The target is high-potential iron-sulfur protein isozyme 2 from Ectothiorhodospiraceae.

Target sequence: MERLSEDDPAAQALEYRHDASSVQHPAYEEGQTCLNCLLYTDASAQDWGPCSVFPGKLVSANGWCTAWVAR

Starting nanobody, numbered sequentially: EVQLVESGGGLVQPGGSLRLSCAASGFFSSISMIGWFRQAPGQEREFVANIITLFDSTDYSDSAKGRFTISRDNAKNTVYLQMNSLKPEDTGVYFCAAIRFRKHANPGEENVYWGQGTQVTVSS

In silico complex, binder last:
Amino acid sequence: MERLSEDDPAAQALEYRHDASSVQHPAYEEGQTCLNCLLYTDASAQDWGPCSVFPGKLVSANGWCTAWVAR
Amino acid sequence: EVQLVESGGGLVQPGGSLRLSCAASGFFSSISMIGWFRQAPGQEREFVANIITLFDSTDYSDSAKGRFTISRDNAKNTVYLQMNSLKPEDTGVYFCAAIRFRKHANPGEENVYWGQGTQVTVSS
């Protein structure tokens, strides 16, 4: 399964980043990552895992996007 | 505020079908994703299926693929989950969730809304 590119149109629409520490979005709060996101569908995947917002793609477990919701 | 009401749960035999409904009211146009999650006793809530209205796309968990279909009726502000070929492991409380993507810089604004859940029991 292919990894999501930050340049992918869907990734850009949701302001996805591979590294949450680089995020400057006003809605970002420290500690939010894909790994603890409700929409990250494999909580055991510590590096790259599936996300229901980006079907068919793997997202970085340390990433973040504007769809983030606490698990 | 968005309010969600699930319906359509019940007791069915293995191999049976159910159609769940999630009726939404309120400021529905601000919602970017509507999805179904389920929770068995002693388990964490798990993803089942979603519709992302921004991309007009759907996704399913591995356990749901090929058996469940998510759809929506915009005129009724309602999302459905058609569940076929039900198995005992599908038993749980099914929750509808509406998610607002964080496009705004408004701290404290609610970005997820949950319904109260509807029980699905698959047992012989």

All structures and effects on binding described here are computed rather than measured.

The first design carries F101Y/N111D in CDR3. In the starting binder, which serves as the reference, Phe101 packs against target Leu14 and Ala67, and Asn111 hydrogen-bonds to the backbone of target Trp68. Weaker binding is computed for the pair. Tyr101 retains only Leu14, and Asp111 makes no lasting contact, so either loss could be responsible.

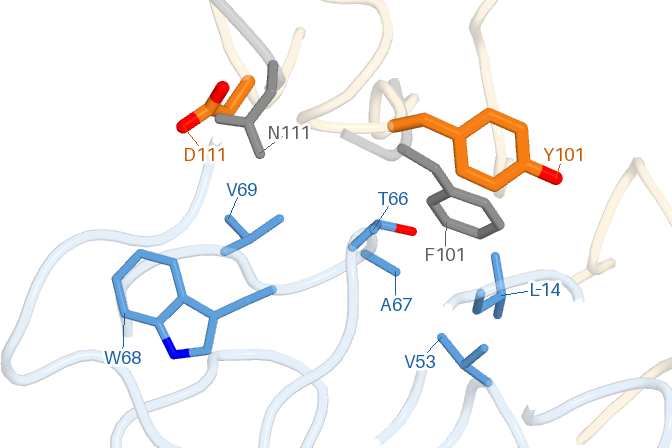
F101Y/N111D near target Leu14, Ala67 and Trp68, with old side chains gray, new ones orange and target residues blue. The close-ups each come from a single predicted structure, whose polar contacts are dashed; the text follows the consensus of the predictions, so the two can differ.

L54Y/D59E alters CDR2, where Leu54 grazes target Leu14 and Asp59 rests against target Ser52 and Pro55. The predicted affinity roughly equals that of the reference, which is retained. Tyr54 lies against target Ala13 and Leu14, and binder Met33 reaches target Val53, for no net benefit. Glu59 preserves the aspartate's charge and contacts.

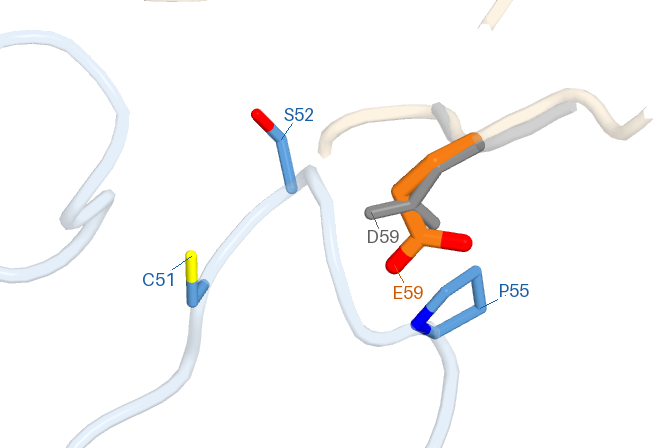
D59E beside target Cys51, Ser52 and Pro55.

F55E/N111Y replaces Phe55, a CDR2 ring lying on target Ala10, Ala13 and Leu14, together with Asn111, the partner of target Trp68. Introducing these edits raises the predicted affinity, and this design becomes the reference. Glu55 has no persistent contact and Tyr111 only brushes target Val69, so the contacts do not explain the gain.

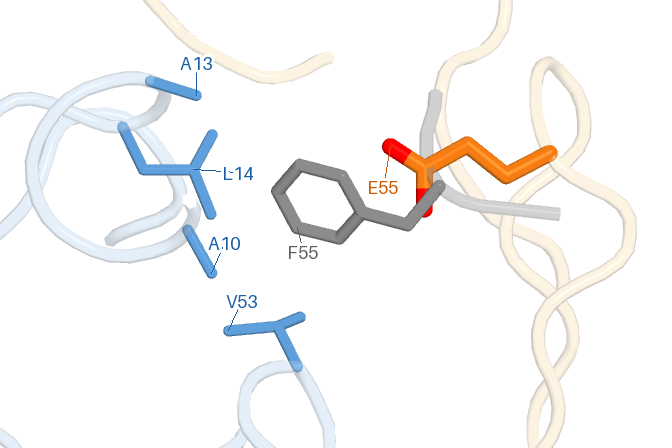
F55E near target Ala10, Ala13 and Leu14.

Y111N restores asparagine in place of the tyrosine at the edge of target Val69. For this variant, the modelled affinity declines. Asn111 also skims Val69, but binder Ile52 loses target Val53, and binder Arg102 loses a hydrogen bond to the target Trp68 backbone. Tyr111 therefore contributes in this setting, perhaps by positioning the loops.

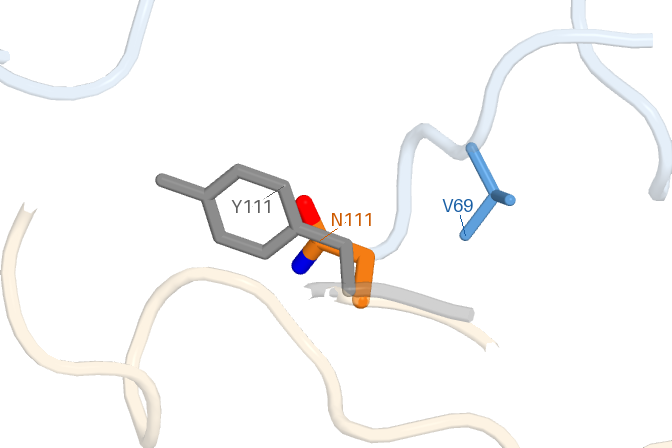
Y111N beside target Val69.

R102M changes a CDR3 arginine that lies against target Ala27, Thr66 and Trp68 and hydrogen-bonds to the backbones of the latter two. The variant's predicted binding underperforms the reference. Met102 keeps the packing and the main-chain bond to Thr66, and adds target Trp64, but the bond to Trp68 is gone. Binder Asn50 also loses its bond to the target Ser52 backbone, and binder Ile99 leaves target Val69. Nonpolar contact seems a poor substitute for arginine's hydrogen-bond donors.

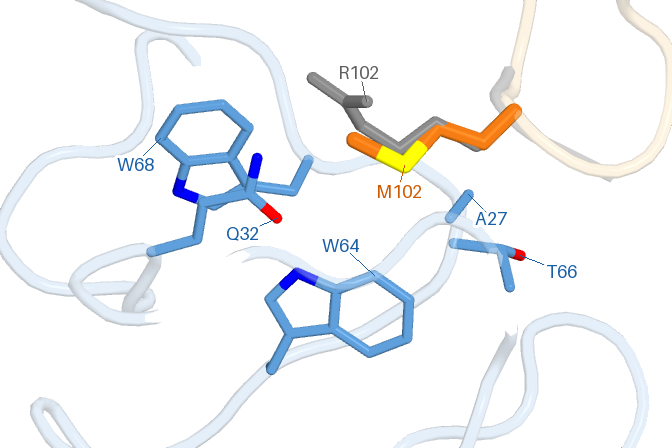
R102M among target Ala27, Trp64, Thr66 and Trp68.

I99F/F101R edits two hydrophobic CDR3 residues: Ile99 touches target Val69, and Phe101 covers target Leu14, Val53 and Ala67. Much weaker binding is computed, and the binder cannot be placed reliably. A charge on that nonpolar patch or crowding at position 99 could be the cause.

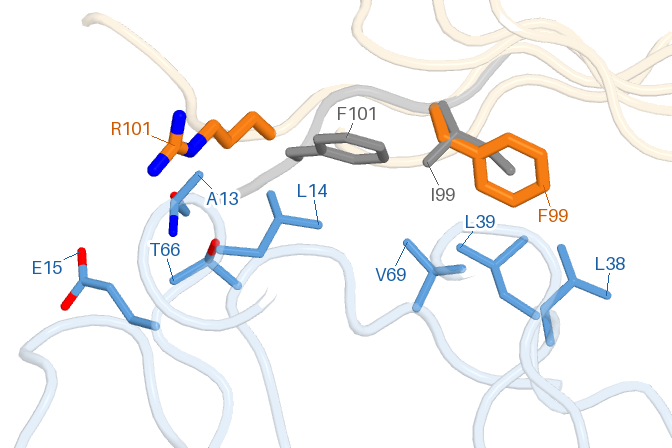
I99F/F101R overlaid on the reference pose, near target Leu14, Leu39 and Val69.

I99L/K103R makes conservative changes to Ile99, on target Val69, and Lys103, which meets target Thr66 and hydrogen-bonds to the target Ala13 backbone. The expected affinity trails far behind that of the reference. Yet Leu99 adds target Leu39, and Arg103 keeps the lysine's contacts while forming a salt bridge with target Glu15. These contacts leave the drop unexplained.

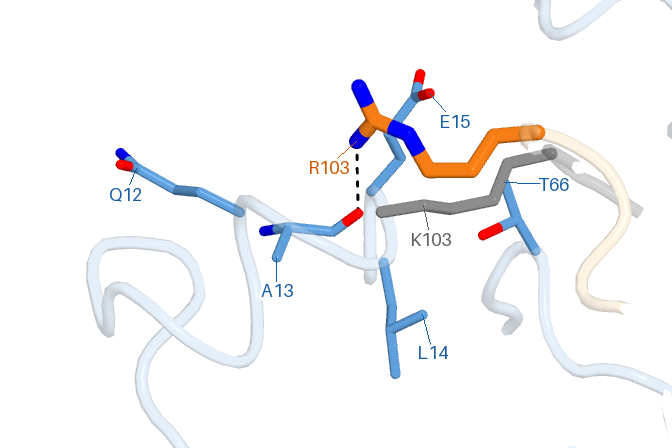
K103R near target Ala13, Glu15 and Thr66.

D59I/R102L puts aliphatic side chains in place of Asp59, on target Ser52 and Pro55, and Arg102, on target Ala27, Thr66 and Trp68. Introducing both sharply lowers the predicted affinity, and no dependable complex emerges. Removing polar groups from two parts of the interface may be too costly, though their shares cannot be separated.

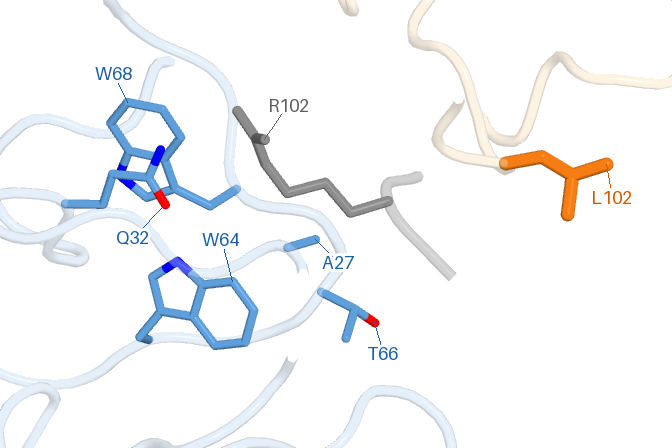
R102L overlaid on the reference pose, near target Ala27, Thr66 and Trp68.

D59I/F101L combines the same edit beside target Ser52 and Pro55 with a smaller replacement for the ring on target Leu14, Val53 and Ala67. The modelled affinity declines steeply. The binding geometry is uncertain, and the missing carboxylate, the missing ring or both may matter.

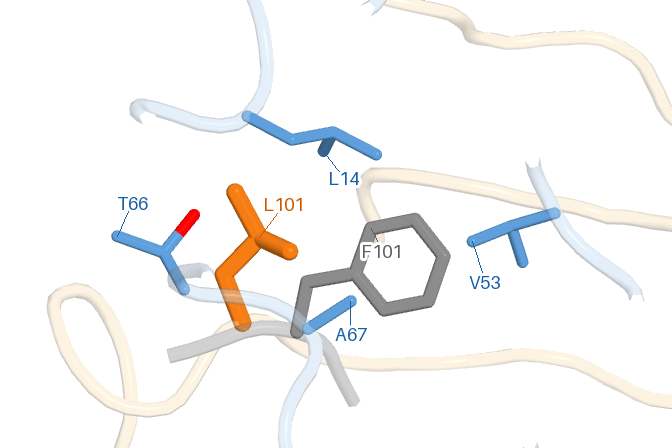
F101L near target Leu14, Val53 and Ala67.

M33F/T58W enlarges Met33 in CDR1, which contacts target Leu39 and Val53, and Thr58 in CDR2, which just reaches target Pro55. This variant is predicted to bind less well than the reference. Both rings keep their predecessors' contacts and binder Ile99 gains target Leu39, but binder Asn50 loses a hydrogen bond to target Ser52. The added bulk may disturb that polar pairing.

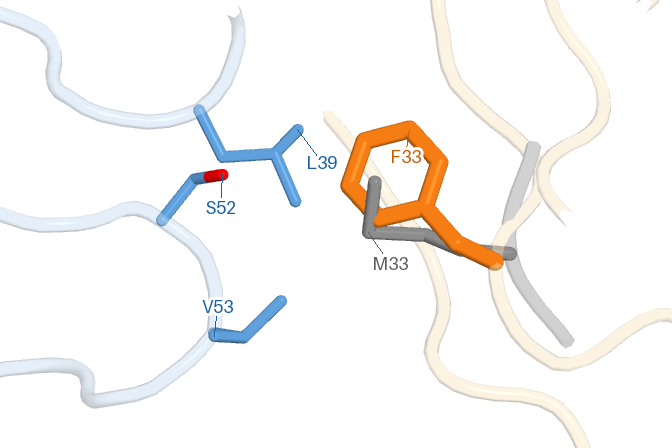
M33F beside target Leu39, Ser52 and Val53.

D59K reverses the charge of the binder residue resting on target Ser52 and Pro55. Far weaker binding is computed, with no well-defined placement on the target. Since the design containing Glu59 holds level, this position seems to prefer an acid, although no salt bridge accounts for that.

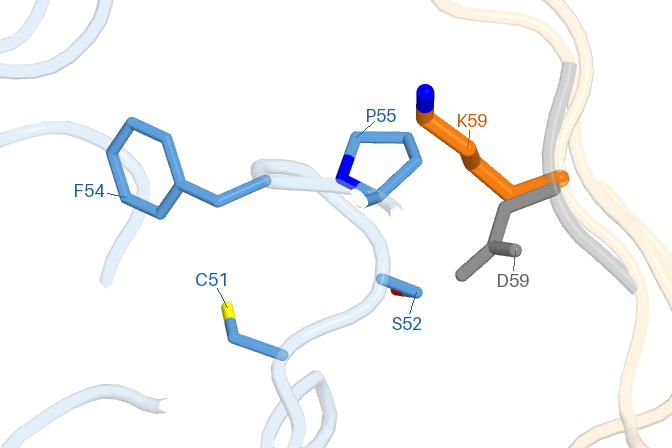
D59K overlaid on the reference pose, near target Ser52, Phe54 and Pro55.

S32D/N50L changes Ser32 in CDR1, which has no regular target partner, and Asn50 in CDR2, which hydrogen-bonds to both the backbone and side chain of target Ser52. The predicted affinity falls far short of the reference. Asp32 stays unengaged, while Leu50 touches Ser52 without either bond. Binder Ile52 and Ile99 also lose target Val53 and Val69, respectively. The missing amide is a plausible cause, though Asp32 may contribute.

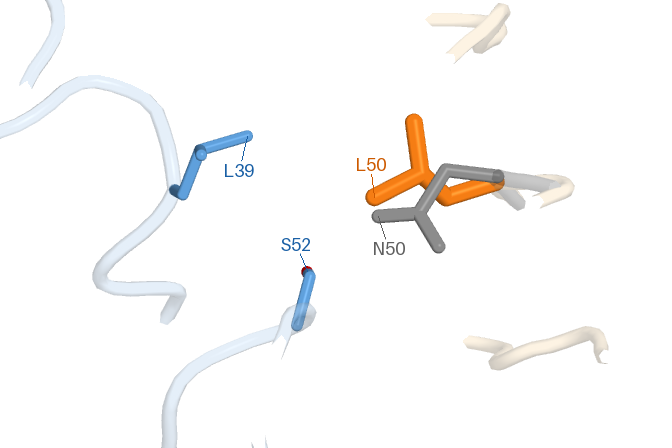
N50L beside target Leu39 and Ser52.

M33L exchanges the flexible methionine on target Leu39 and Val53 for a shorter, branched side chain. Introducing it greatly raises the predicted affinity, and this design, which retains F55E/N111Y, becomes the reference. Leu33 packs against Leu39 alone, and binder Ile99 now joins it there. Leucine may fit more snugly and give up less freedom on binding. The Ile99 contact is unlikely to suffice, since it also appears with M33F/T58W.

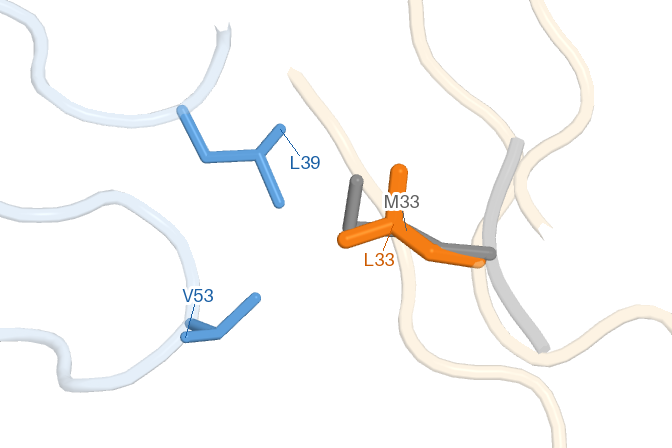
M33L beside target Leu39 and Val53.

I99P replaces the isoleucine that now spans target Leu39 and Val69. For this variant, the computed affinity declines sharply, and the model settles on no trustworthy arrangement. Proline offers less nonpolar reach and restricts the backbone, which may distort CDR3.

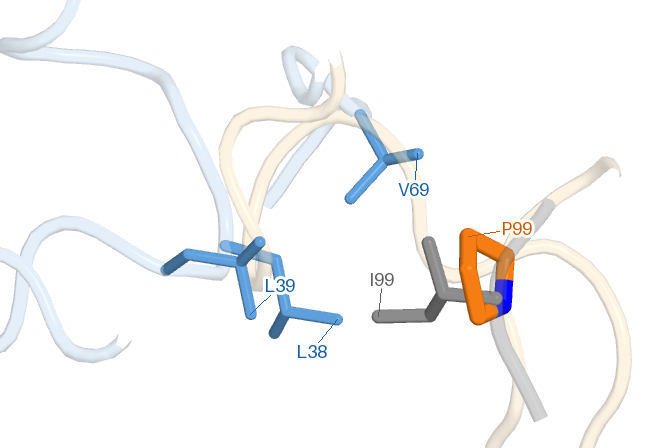
I99P overlaid on the reference pose, near target Leu38, Leu39 and Val69.

D59W places a large aromatic group where the aspartate meets target Ser52 and Pro55. Its predicted binding underperforms the reference by a wide margin. Trp59 keeps both partners and adds target Gly56, which suggests that an acidic group is worth more here than extra surface.

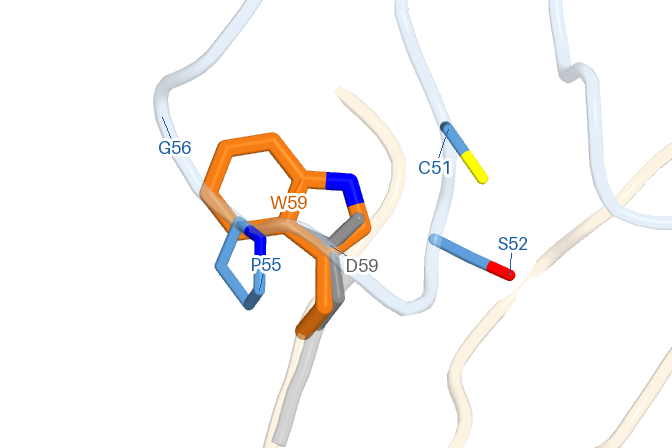
D59W beside target Ser52, Pro55 and Gly56.

N50Q lengthens by one methylene the side chain that hydrogen-bonds to target Ser52. Much weaker binding is computed. Gln50 still makes both bonds, but binder Ile52, Asp59 and Ile99 lose target Val53, Ser52 and Leu39, respectively. The longer amide probably keeps its bonds at the expense of the surrounding fit.

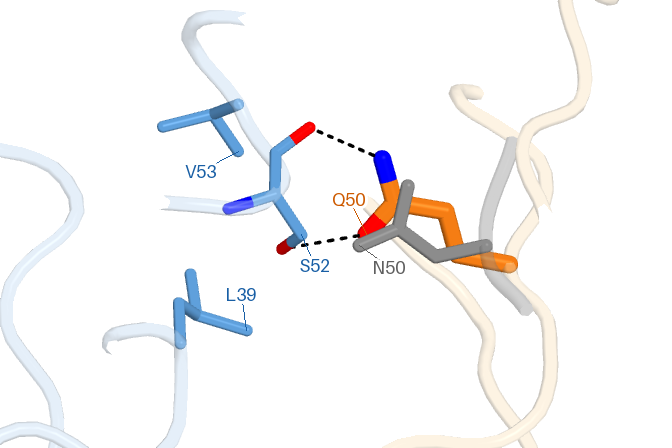
N50Q near target Leu39, Ser52 and Val53.

L33T substitutes a small polar residue for the leucine on target Leu39. The expected affinity trails that of the reference by far, and the binder's orientation is unresolved. Threonine is probably too short and too polar for this hydrophobic contact.

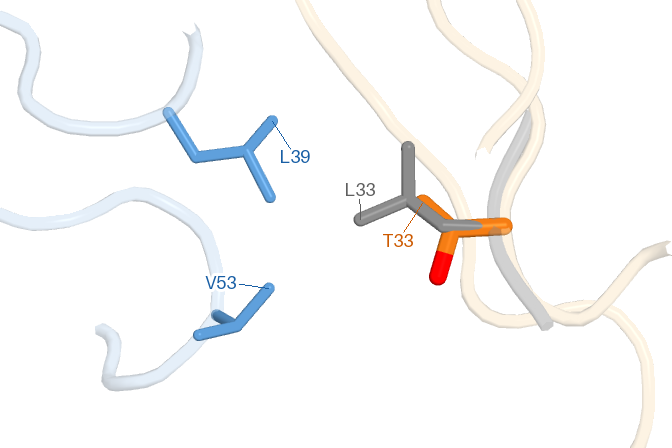
L33T overlaid on the reference pose, near target Leu39 and Val53.

L33I swaps the same leucine, against target Leu39, for its isomer. Introducing the edit greatly lowers the modelled affinity. Ile33 touches target Val53 instead of Leu39. With size and hydrophobicity nearly unchanged, the position of the branch appears to matter.

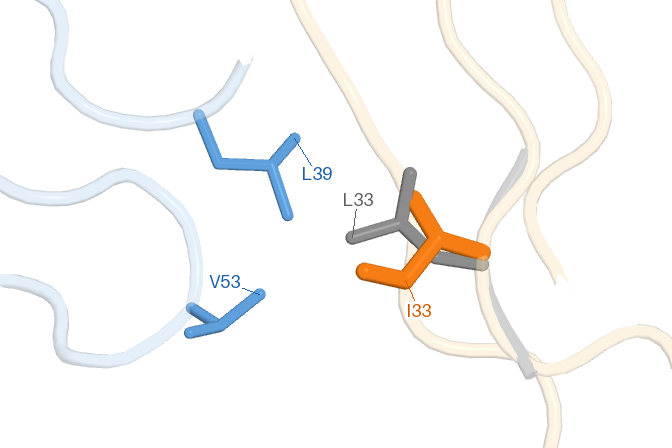
L33I beside target Leu39 and Val53.

F101L, now on its own, removes the ring that covers target Leu14, Val53 and Ala67. The predicted affinity declines steeply. Leu101 keeps Leu14 and Ala67 but misses Val53, and binder Asn50 loses its bond to the target Ser52 backbone. The breadth of phenylalanine seems necessary to span the patch.

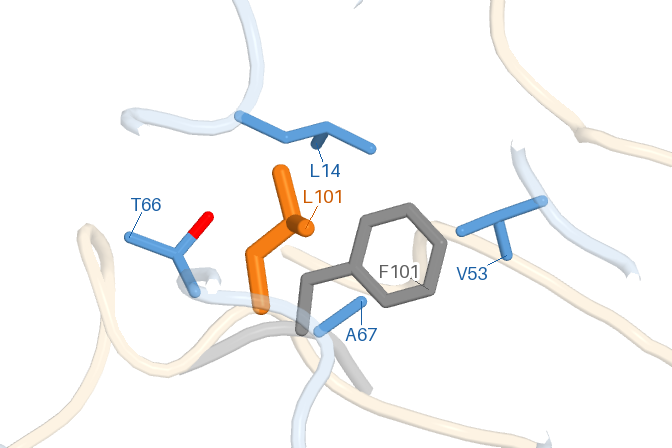
F101L among target Leu14, Val53, Thr66 and Ala67.

The best design overall carries M33L/F55E/N111Y. Its interface is modelled with confidence, and its predicted binding is far stronger than that of the starting nanobody.

Final sequence: EVQLVESGGGLVQPGGSLRLSCAASGFFSSISLIGWFRQAPGQEREFVANIITLEDSTDYSDSAKGRFTISRDNAKNTVYLQMNSLKPEDTGVYFCAAIRFRKHANPGEEYVYWGQGTQVTVSS

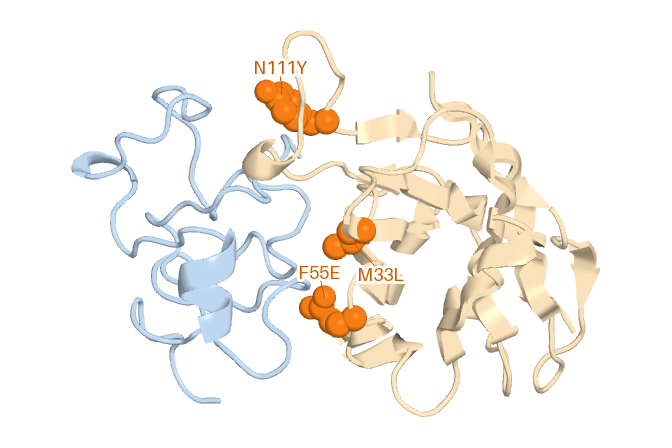
The final complex, with the target pale blue, the binder pale orange and the M33L/F55E/N111Y side chains as orange spheres.

The predictions favor a binder that meets this target's largely loop-built surface with closely fitted hydrophobic side chains. Binder Leu33 sits on target Leu39, binder Ile99 spans target Leu39 and Val69, and binder Phe101 covers target Leu14, Val53 and Ala67. Binder Ile52 adds contact with Val53. In the framework, Phe37 and Trp114 meet target Leu38, and Phe47 meets target Thr41 and Ser52, though these supporting positions are not varied.

Among the binder's polar positions, the predictions favor the short amide of Asn50 at target Ser52, an acid at position 59 beside target Pro55, and Arg102 along the backbone of target Thr66 and Trp68. Lys103 remains at the target Ala13 backbone. Binder Tyr111 is preferred to asparagine despite little direct contact, while the separate value of Glu55 is unknown. The changes to avoid are beta branching at binder position 33, a longer side chain at 50, a basic or hydrophobic residue at 59, proline at 99, and replacement of Phe101 or Arg102. Additional contacts alone are a poor guide to predicted affinity at this site.